# A minibinder against a Methanosarcinaceae response regulator receiver domain

The target, a response regulator receiver domain-containing protein: MKNAQIMIVEDENIVAMGIKSKLESLGYSIPCTASSAEDAIRKADLFYPDLVLMDILLKGEDDGIVAGDYIRKNFDIPVIIPNCLY

The starting 91-residue minibinder: EEKIYMVEIFYKNVNGDEMTLTFFLSPKGIEFIFEKNDGFEDTETKPLSAFGLTASEVDSMTKSDLAVLSVEIFMAVKKAERKAKEDDDDQ

Computed backbone of the complex, before any changes:
């Protein structure tokens, strides 16, 4: 899926643009970015990307996990949640 | 202290099963855990070289690097699923 459309959820714009640039260089499309869990749900329903890349550092809370579960179950869109354990 | 990254991926496989793929990335390698909605679990371990990575690269990996790698891994998983299904349909 070289032309897959990926939504990036990240509250720091510089970080989001960095991820966007790297993914675009690999052949993916980034139709939108979201800066909050609520924004991610709204934009997932609006743009219906092929994949949501959920950065769970949104305000340091579980909102990313809750939003990811909602998107997975309600919109049938796969969700990636990267984390660092240590 | 050695860093260990964990990525969770929630998706539906080609058979319509709800899947959770968890992978753990460290300078020593990558461990994959595939869980199906009925609780069945399958695990794999692969060397970093299978993904073109070195221990040093993992040790210095940024949050952005992990995010990008996660997308590439998921796309590889989905590609493998589609190929396996195509082969079964062609039998």
């Amino acid at each position: 899926m070289k032309n897959a459309q990926i939504m990036i959820v990240e509250d720091e714009n510089i970080v989001a643009m960095g991820i966007k640039s790297k993914l675009e260089s690999l052949g993916y499309s980034i139709p939108c970015t979201a800066s909050s869990a609520e924004d991610a749900i709204r934009k997932a329903d609006l743009f219906y990307p092929d994949l949501v890349l959920m950065d769970i550092l949104l305000k340091g809370e579980d909102d990313g996990i809750v939003a990811g579960d909602y998107i997975r179950k309600n919109f049938d869109i796969p969700v990636i949640i990267p984390n660092c354990l240590y | 202290e050695e860093k260990i990254y964990m990525v969770e991926i929630f998706y539906k496989n080609v058979n319509g099963d709800e899947m959770t793929l968890t992978f753990f990335l460290s300078p020593k390698g990558i461990e994959f855990i595939f869980e199906k909605n009925d609780g069945f679990e399958d695990t794999e371990t692969k060397p970093l070289s299978a993904f073109g990575l070195t221990a040093s690269e993992v040790d210095s990996m940024t949050k952005s690097d992990l995010a990008v790698l996660s997308v590439e891994i998921f796309m590889a998983v989905k590609k493998a699923e589609r190929k396996a299904k195509e082969d079964d349909d062609d039998q």

The site had two parts. The binder's first strand paired with the target's strand and loop from V79 to L85, ending near target R72 and D76. The binder's second helix lay across a hydrophobic patch of target I19, L23, Y28, L51, L53 and I80, bordered by target E10, K22 and D55.

All structures and binding outcomes here came from a structure prediction model, and none was measured. Each mutant was made from the best design so far and compared with it. Mutations always refer to the binder.

## The paired strand and the helix beside it

F10H+S70E+F74I underperformed the starting design in silico. On the binder's strand, H10 kept the phenylalanine's contacts. On its helix, I74 reached target L51 but no longer P78 or I80, and E70 put a carboxylate against target I80. Thinner packing and a charge on a nonpolar surface could both have contributed.

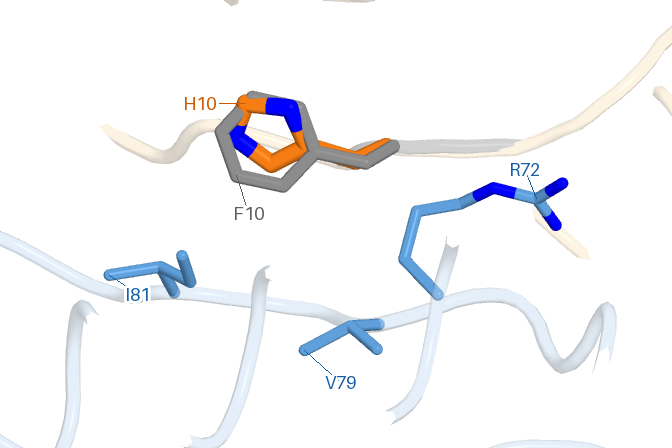
F10H beside target R72, V79 and I81, with the old side chain gray, the new one orange and target residues blue. Throughout, dashed lines are the polar contacts of just the one model drawn; only those that persist from model to model count as bonds in the text.

Y11L+S64Y+R82H gave a predicted loss. Y64 packed against target V15 and K22, which serine had only grazed, but L11 gave up the tyrosine's packing on target P78. Binder position 82 had no steady contact either way. These small shifts offered no clear explanation.

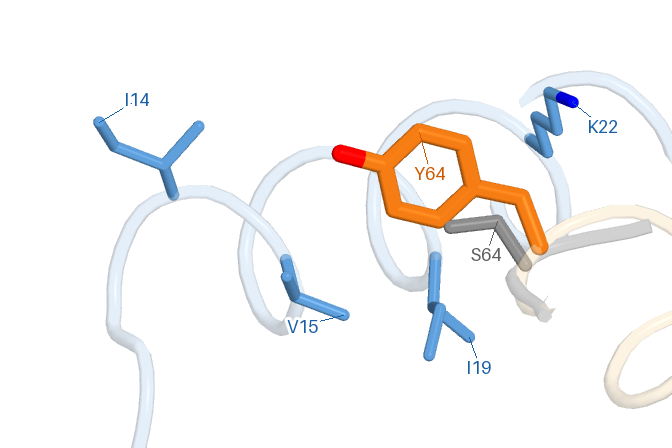
S64Y with target I14, V15, I19 and K22.

I9P+F74Y+M75E was strongly disfavored by the calculation. P9 still touched target I80, but proline lacks an amide hydrogen and can distort a strand, and binder I4 lost its backbone hydrogen bond to target L85. Y74 lost target P78, while E75 lost target A4 and brought a charge to the hydrophobic patch.

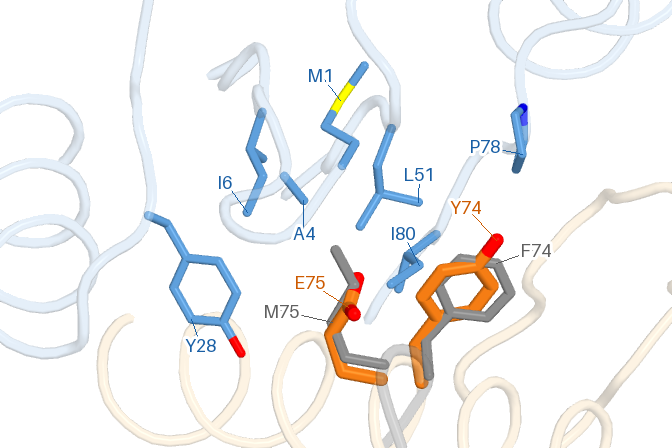
F74Y and M75E among target M1, A4, I6, Y28, L51, P78 and I80.

For M6R+L66I+V68Y+E72D, predicted affinity was lower. R6 and Y68 kept their predecessors' contacts, but I66 drew back from target P82. The shorter D72 still hydrogen-bonded to target Y28 without packing on it or on L26, so looser helix packing was a plausible cause.

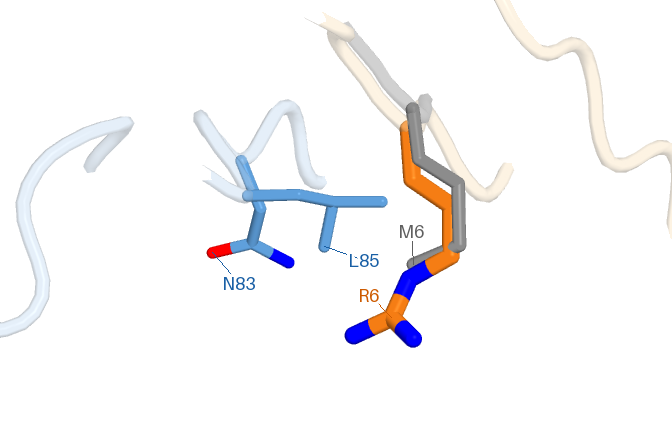
M6R next to target N83 and L85.

Y5F+M6K+S64E left predicted affinity about the same, and the starting design stayed. F5 packed on target C84 without needing a hydroxyl, and K6 kept the backbone bond to target N83 and the packing on L85. E64 added contact with target V15 and I19, while binder Y11 and M75 lost target P78 and A4, respectively.

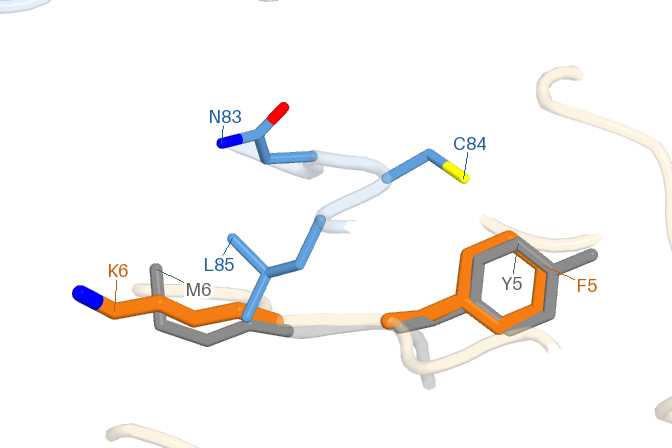
M6K and Y5F along target N83, C84 and L85.

## The charged borders and the hydrophobic patch

F10N+K12R+K63L+R82E also made no appreciable difference in silico. N10 lost target I81 but gained a hydrogen bond involving the backbone with target R72, and R12 preserved the salt bridge to target D76. L63 exchanged the lysine's contacts with target E10 and D55 for packing on N83, suggesting that the E10 salt bridge was dispensable. Binder E82 made no steady contact.

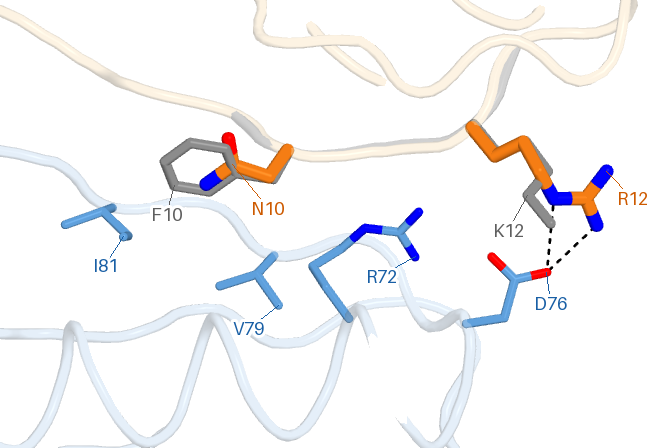
F10N and K12R near target R72, D76, V79 and I81.

K3Q+D65L+F74L was predicted to bind much more weakly. Binder position 3 only brushed target Y86 with either residue, so the helix was the likelier source. L65 could not form the aspartate's salt bridge with target K22, and L74 kept target L51 and I80 but fell short of P78.

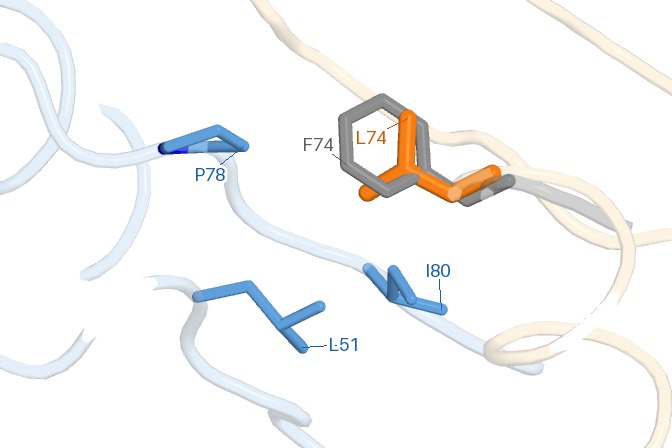
F74L facing target L51, P78 and I80.

The calculation was indifferent to I4L+E8Q+E18D+K63Y. L4 shifted its packing from target Y86 to L85, Q8 kept the backbone bond to target I81, and D18 still paired with target R72. Y63 traded target E10 and D55 for packing on P82, apparently an even exchange in this setting.

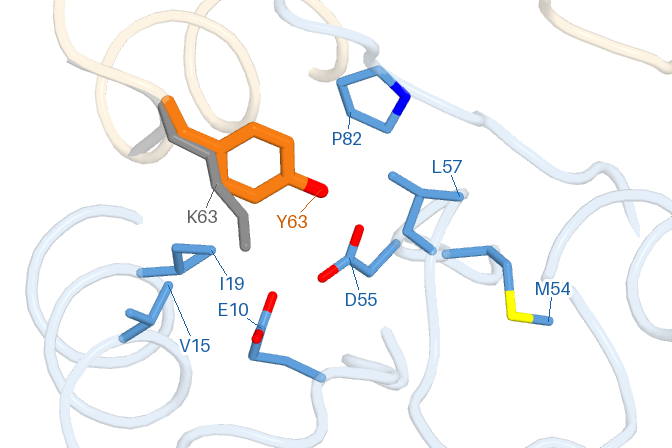
K63Y amid target E10, V15, I19, M54, D55, L57 and P82.

A predicted loss followed T62Q+V68Y+V71W+M75W. Binder V71 had nestled among target I6, L23, Y28, L51 and L53, whereas tryptophan lost L23 and L53 despite hydrogen-bonding to Y28. Y68 moved from target L23 to L26, W75 left target A4 and Y28 for M1, and Q62 made no steady contact. Binder E72 also lost its hydrogen bond to target Y28, as though the large rings kept the helix from seating.

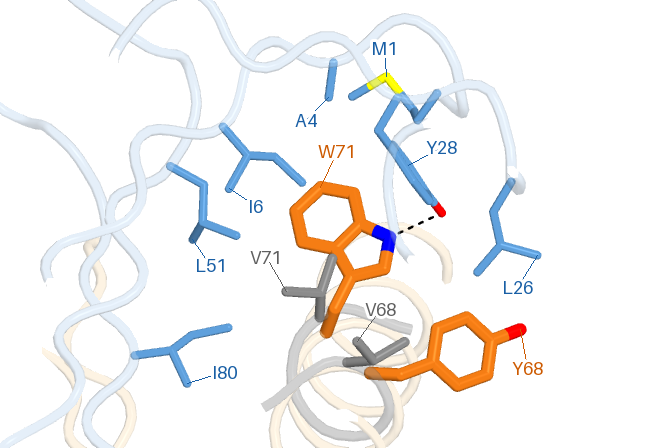
V71W and V68Y with target M1, A4, I6, L26, Y28, L51 and I80.

## The ends of the strand and the start of the helix

I4F+V7A+F10Q+K12H was disfavored by the calculation. A7 still touched target P82, but F4 lost the backbone bond to target L85, Q10 lost target I81, and H12 reduced the salt bridge with target D76 to a hydrogen bond. The strand may have loosened at both ends.

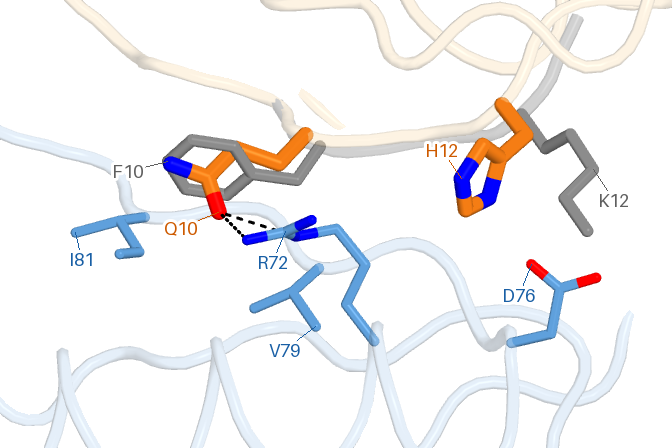
F10Q and K12H beside target R72, D76, V79 and I81.

I4L+E8I+S64E outperformed the starting design in silico and became the best design so far. L4 packed on both target L85 and Y86, and E64 on target V15 and I19. I8 kept the backbone bond to target I81 with a side chain well suited to strands, while binder F10 gained target G68 and D69. I4L and S64E had each appeared in neutral mutants, which hinted at E8I or the combination, but nothing isolated the cause.

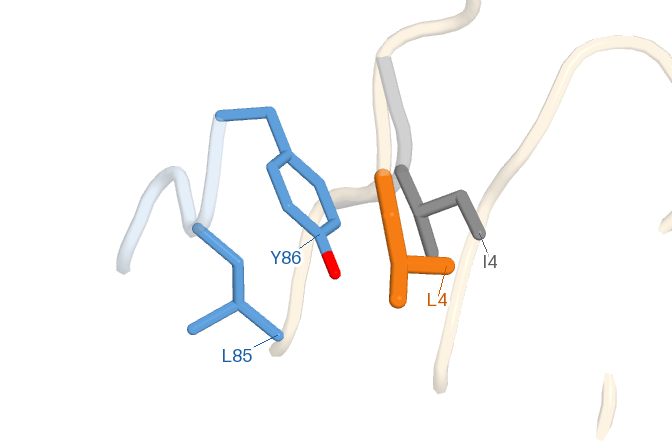
I4L against target L85 and Y86.

On this new background, L4Y+K12R+E64Q brought no predicted change. Y4 kept target Y86 but lost both packing and backbone pairing with L85, and Q64 kept target I19 but not V15. R12 retained the salt bridge to target D76. The contacts did not clearly explain why these losses were tolerated.

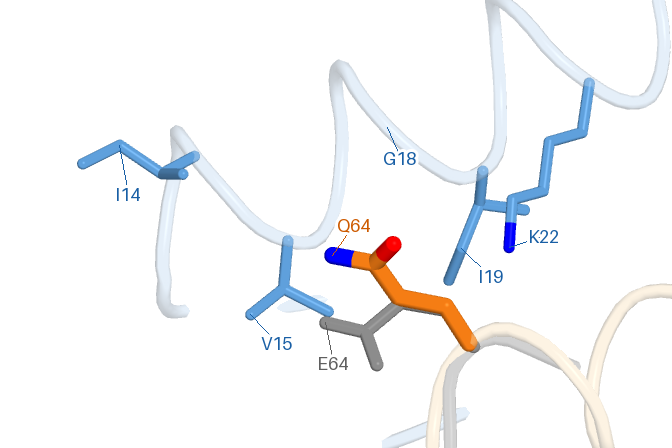
E64Q near target I14, V15, G18, I19 and K22.

Predicted affinity was far lower for M6R+I8Q+A67N+S70R. N67 and R70 formed a hydrogen bond and a salt bridge, respectively, with target D55, but put larger polar groups against target I19, L53 and I80, where shedding water was probably costly. Q8 stayed paired with target I81, yet the strand's beginning came loose: R6 left target N83 and L85 for Y86, and binder L4 lost L85.

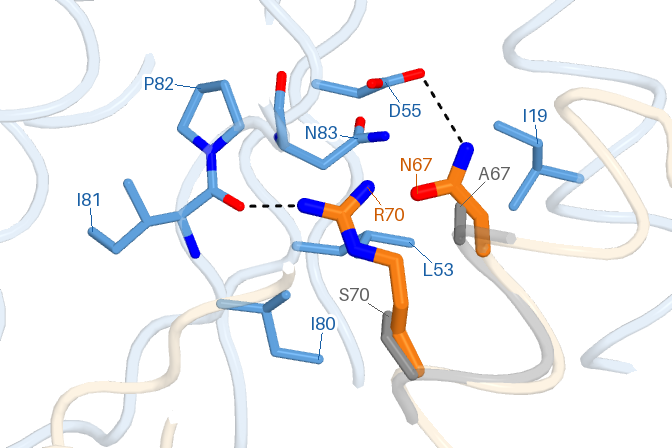
A67N and S70R among target I19, L53, D55, I80, I81, P82 and N83.

## Around the helix's first turns

I9M+E64I+D65Y+L66S underperformed in silico. M9 still packed on target I80, and I64 added target G18. However, Y65 gave up the salt bridge to target K22, and S66 swapped packing on target P82 for a hydrogen bond to N83. Binder L4 lost its backbone bond to target L85, so the cost may have been spread over helix and strand.

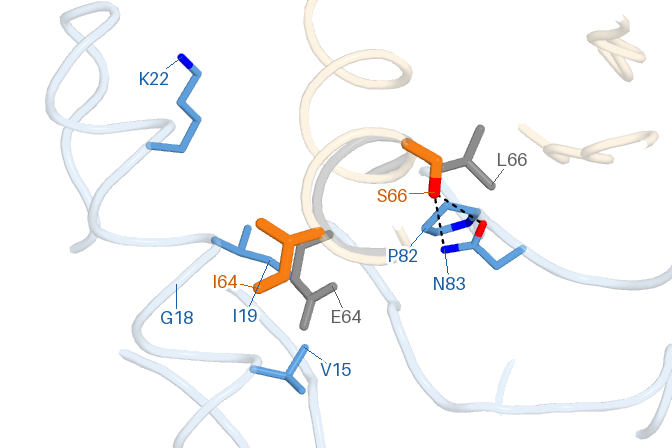
E64I and L66S with target V15, G18, I19, K22, P82 and N83.

I8M+K12T+K63Y was neither favored nor disfavored, and was not carried forward. M8 preserved the pairing with target I81, and T12 replaced the salt bridge with hydrogen bonds to target R72 and D76. Y63 lost target E10 but spread across V15, P82 and C84, perhaps offsetting the missing charge pairs.

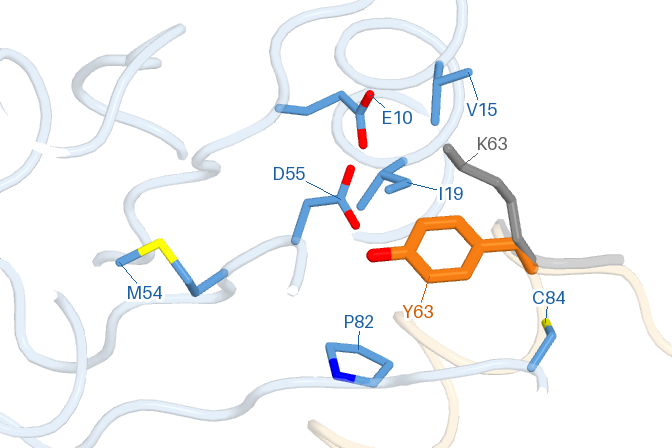
K63Y surrounded by target E10, V15, I19, M54, D55, P82 and C84.

F10S+D65S+F74W was predicted to bind more weakly. W74 kept the phenylalanine's partners, but the small S10 lost target G68, D69 and I81, and S65 lost the salt bridge to target K22. The serines were therefore the more obvious suspects.

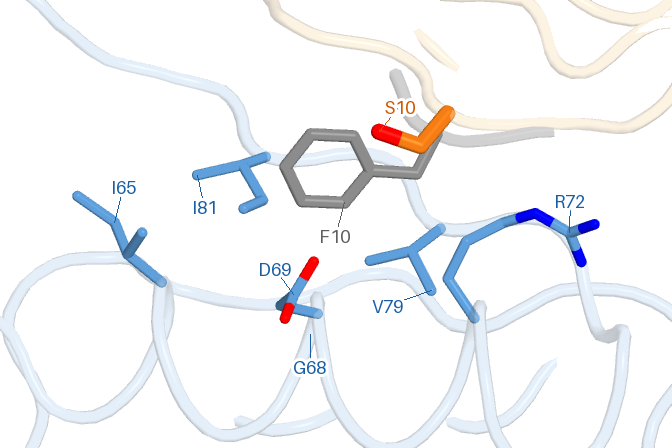
F10S facing target I65, G68, D69, R72, V79 and I81.

Y5F+K12R+T45I+K63Y gave a predicted gain and became the best design so far. F5 stayed on target C84, R12 kept the salt bridge to target D76, and Y63 exchanged the one to target E10 for packing on P82 and C84. Binder I8 and F10 reached target I65, and binder L4 added a backbone bond to target Y86. I45 made no steady contact, and the other mutations had each appeared in neutral mutants, so none could be credited alone.

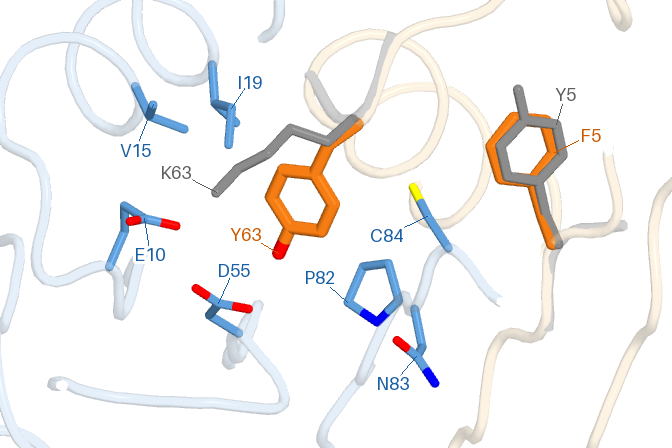
K63Y and Y5F near target E10, V15, I19, D55, P82, N83 and C84.

## The whole interface

The best design overall carried I4L+Y5F+E8I+K12R+T45I+K63Y+S64E. It outperformed the start in silico, with a confidently predicted interface.

Its sequence: EEKLFMVIIFYRNVNGDEMTLTFFLSPKGIEFIFEKNDGFEDTEIKPLSAFGLTASEVDSMTYEDLAVLSVEIFMAVKKAERKAKEDDDDQ

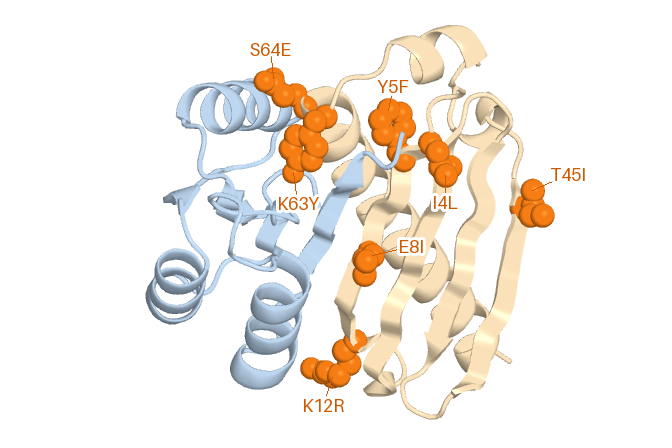
The final complex, with the target pale blue, the binder pale orange and side chains that differ from the start as orange spheres.

Because mutations always came in groups, preferences at single positions remained inferences. The predictions favored a continuous strand, with binder positions 4, 6, 8 and 10 pairing with target L85, N83, I81 and V79. Leucine suited position 4, isoleucine position 8 and phenylalanine position 10, while lysine or arginine at 12 paired with target D76.

On the binder's helix, they favored keeping compact A67, V68 and V71 over the hydrophobic patch, L66 on target P82, and F74 spanning target L51, P78 and I80. At the edges, the best design used binder Y63 for packing, E64 and D65 for target K22, and E72 for target Y28. Every mutant that replaced binder D65 or F74 underperformed in silico. The predictions also argued against proline in the strand, bulky rings at binder positions 68 and 71, and larger polar or charged side chains at 67, 70 and 75, even where these made new polar contacts.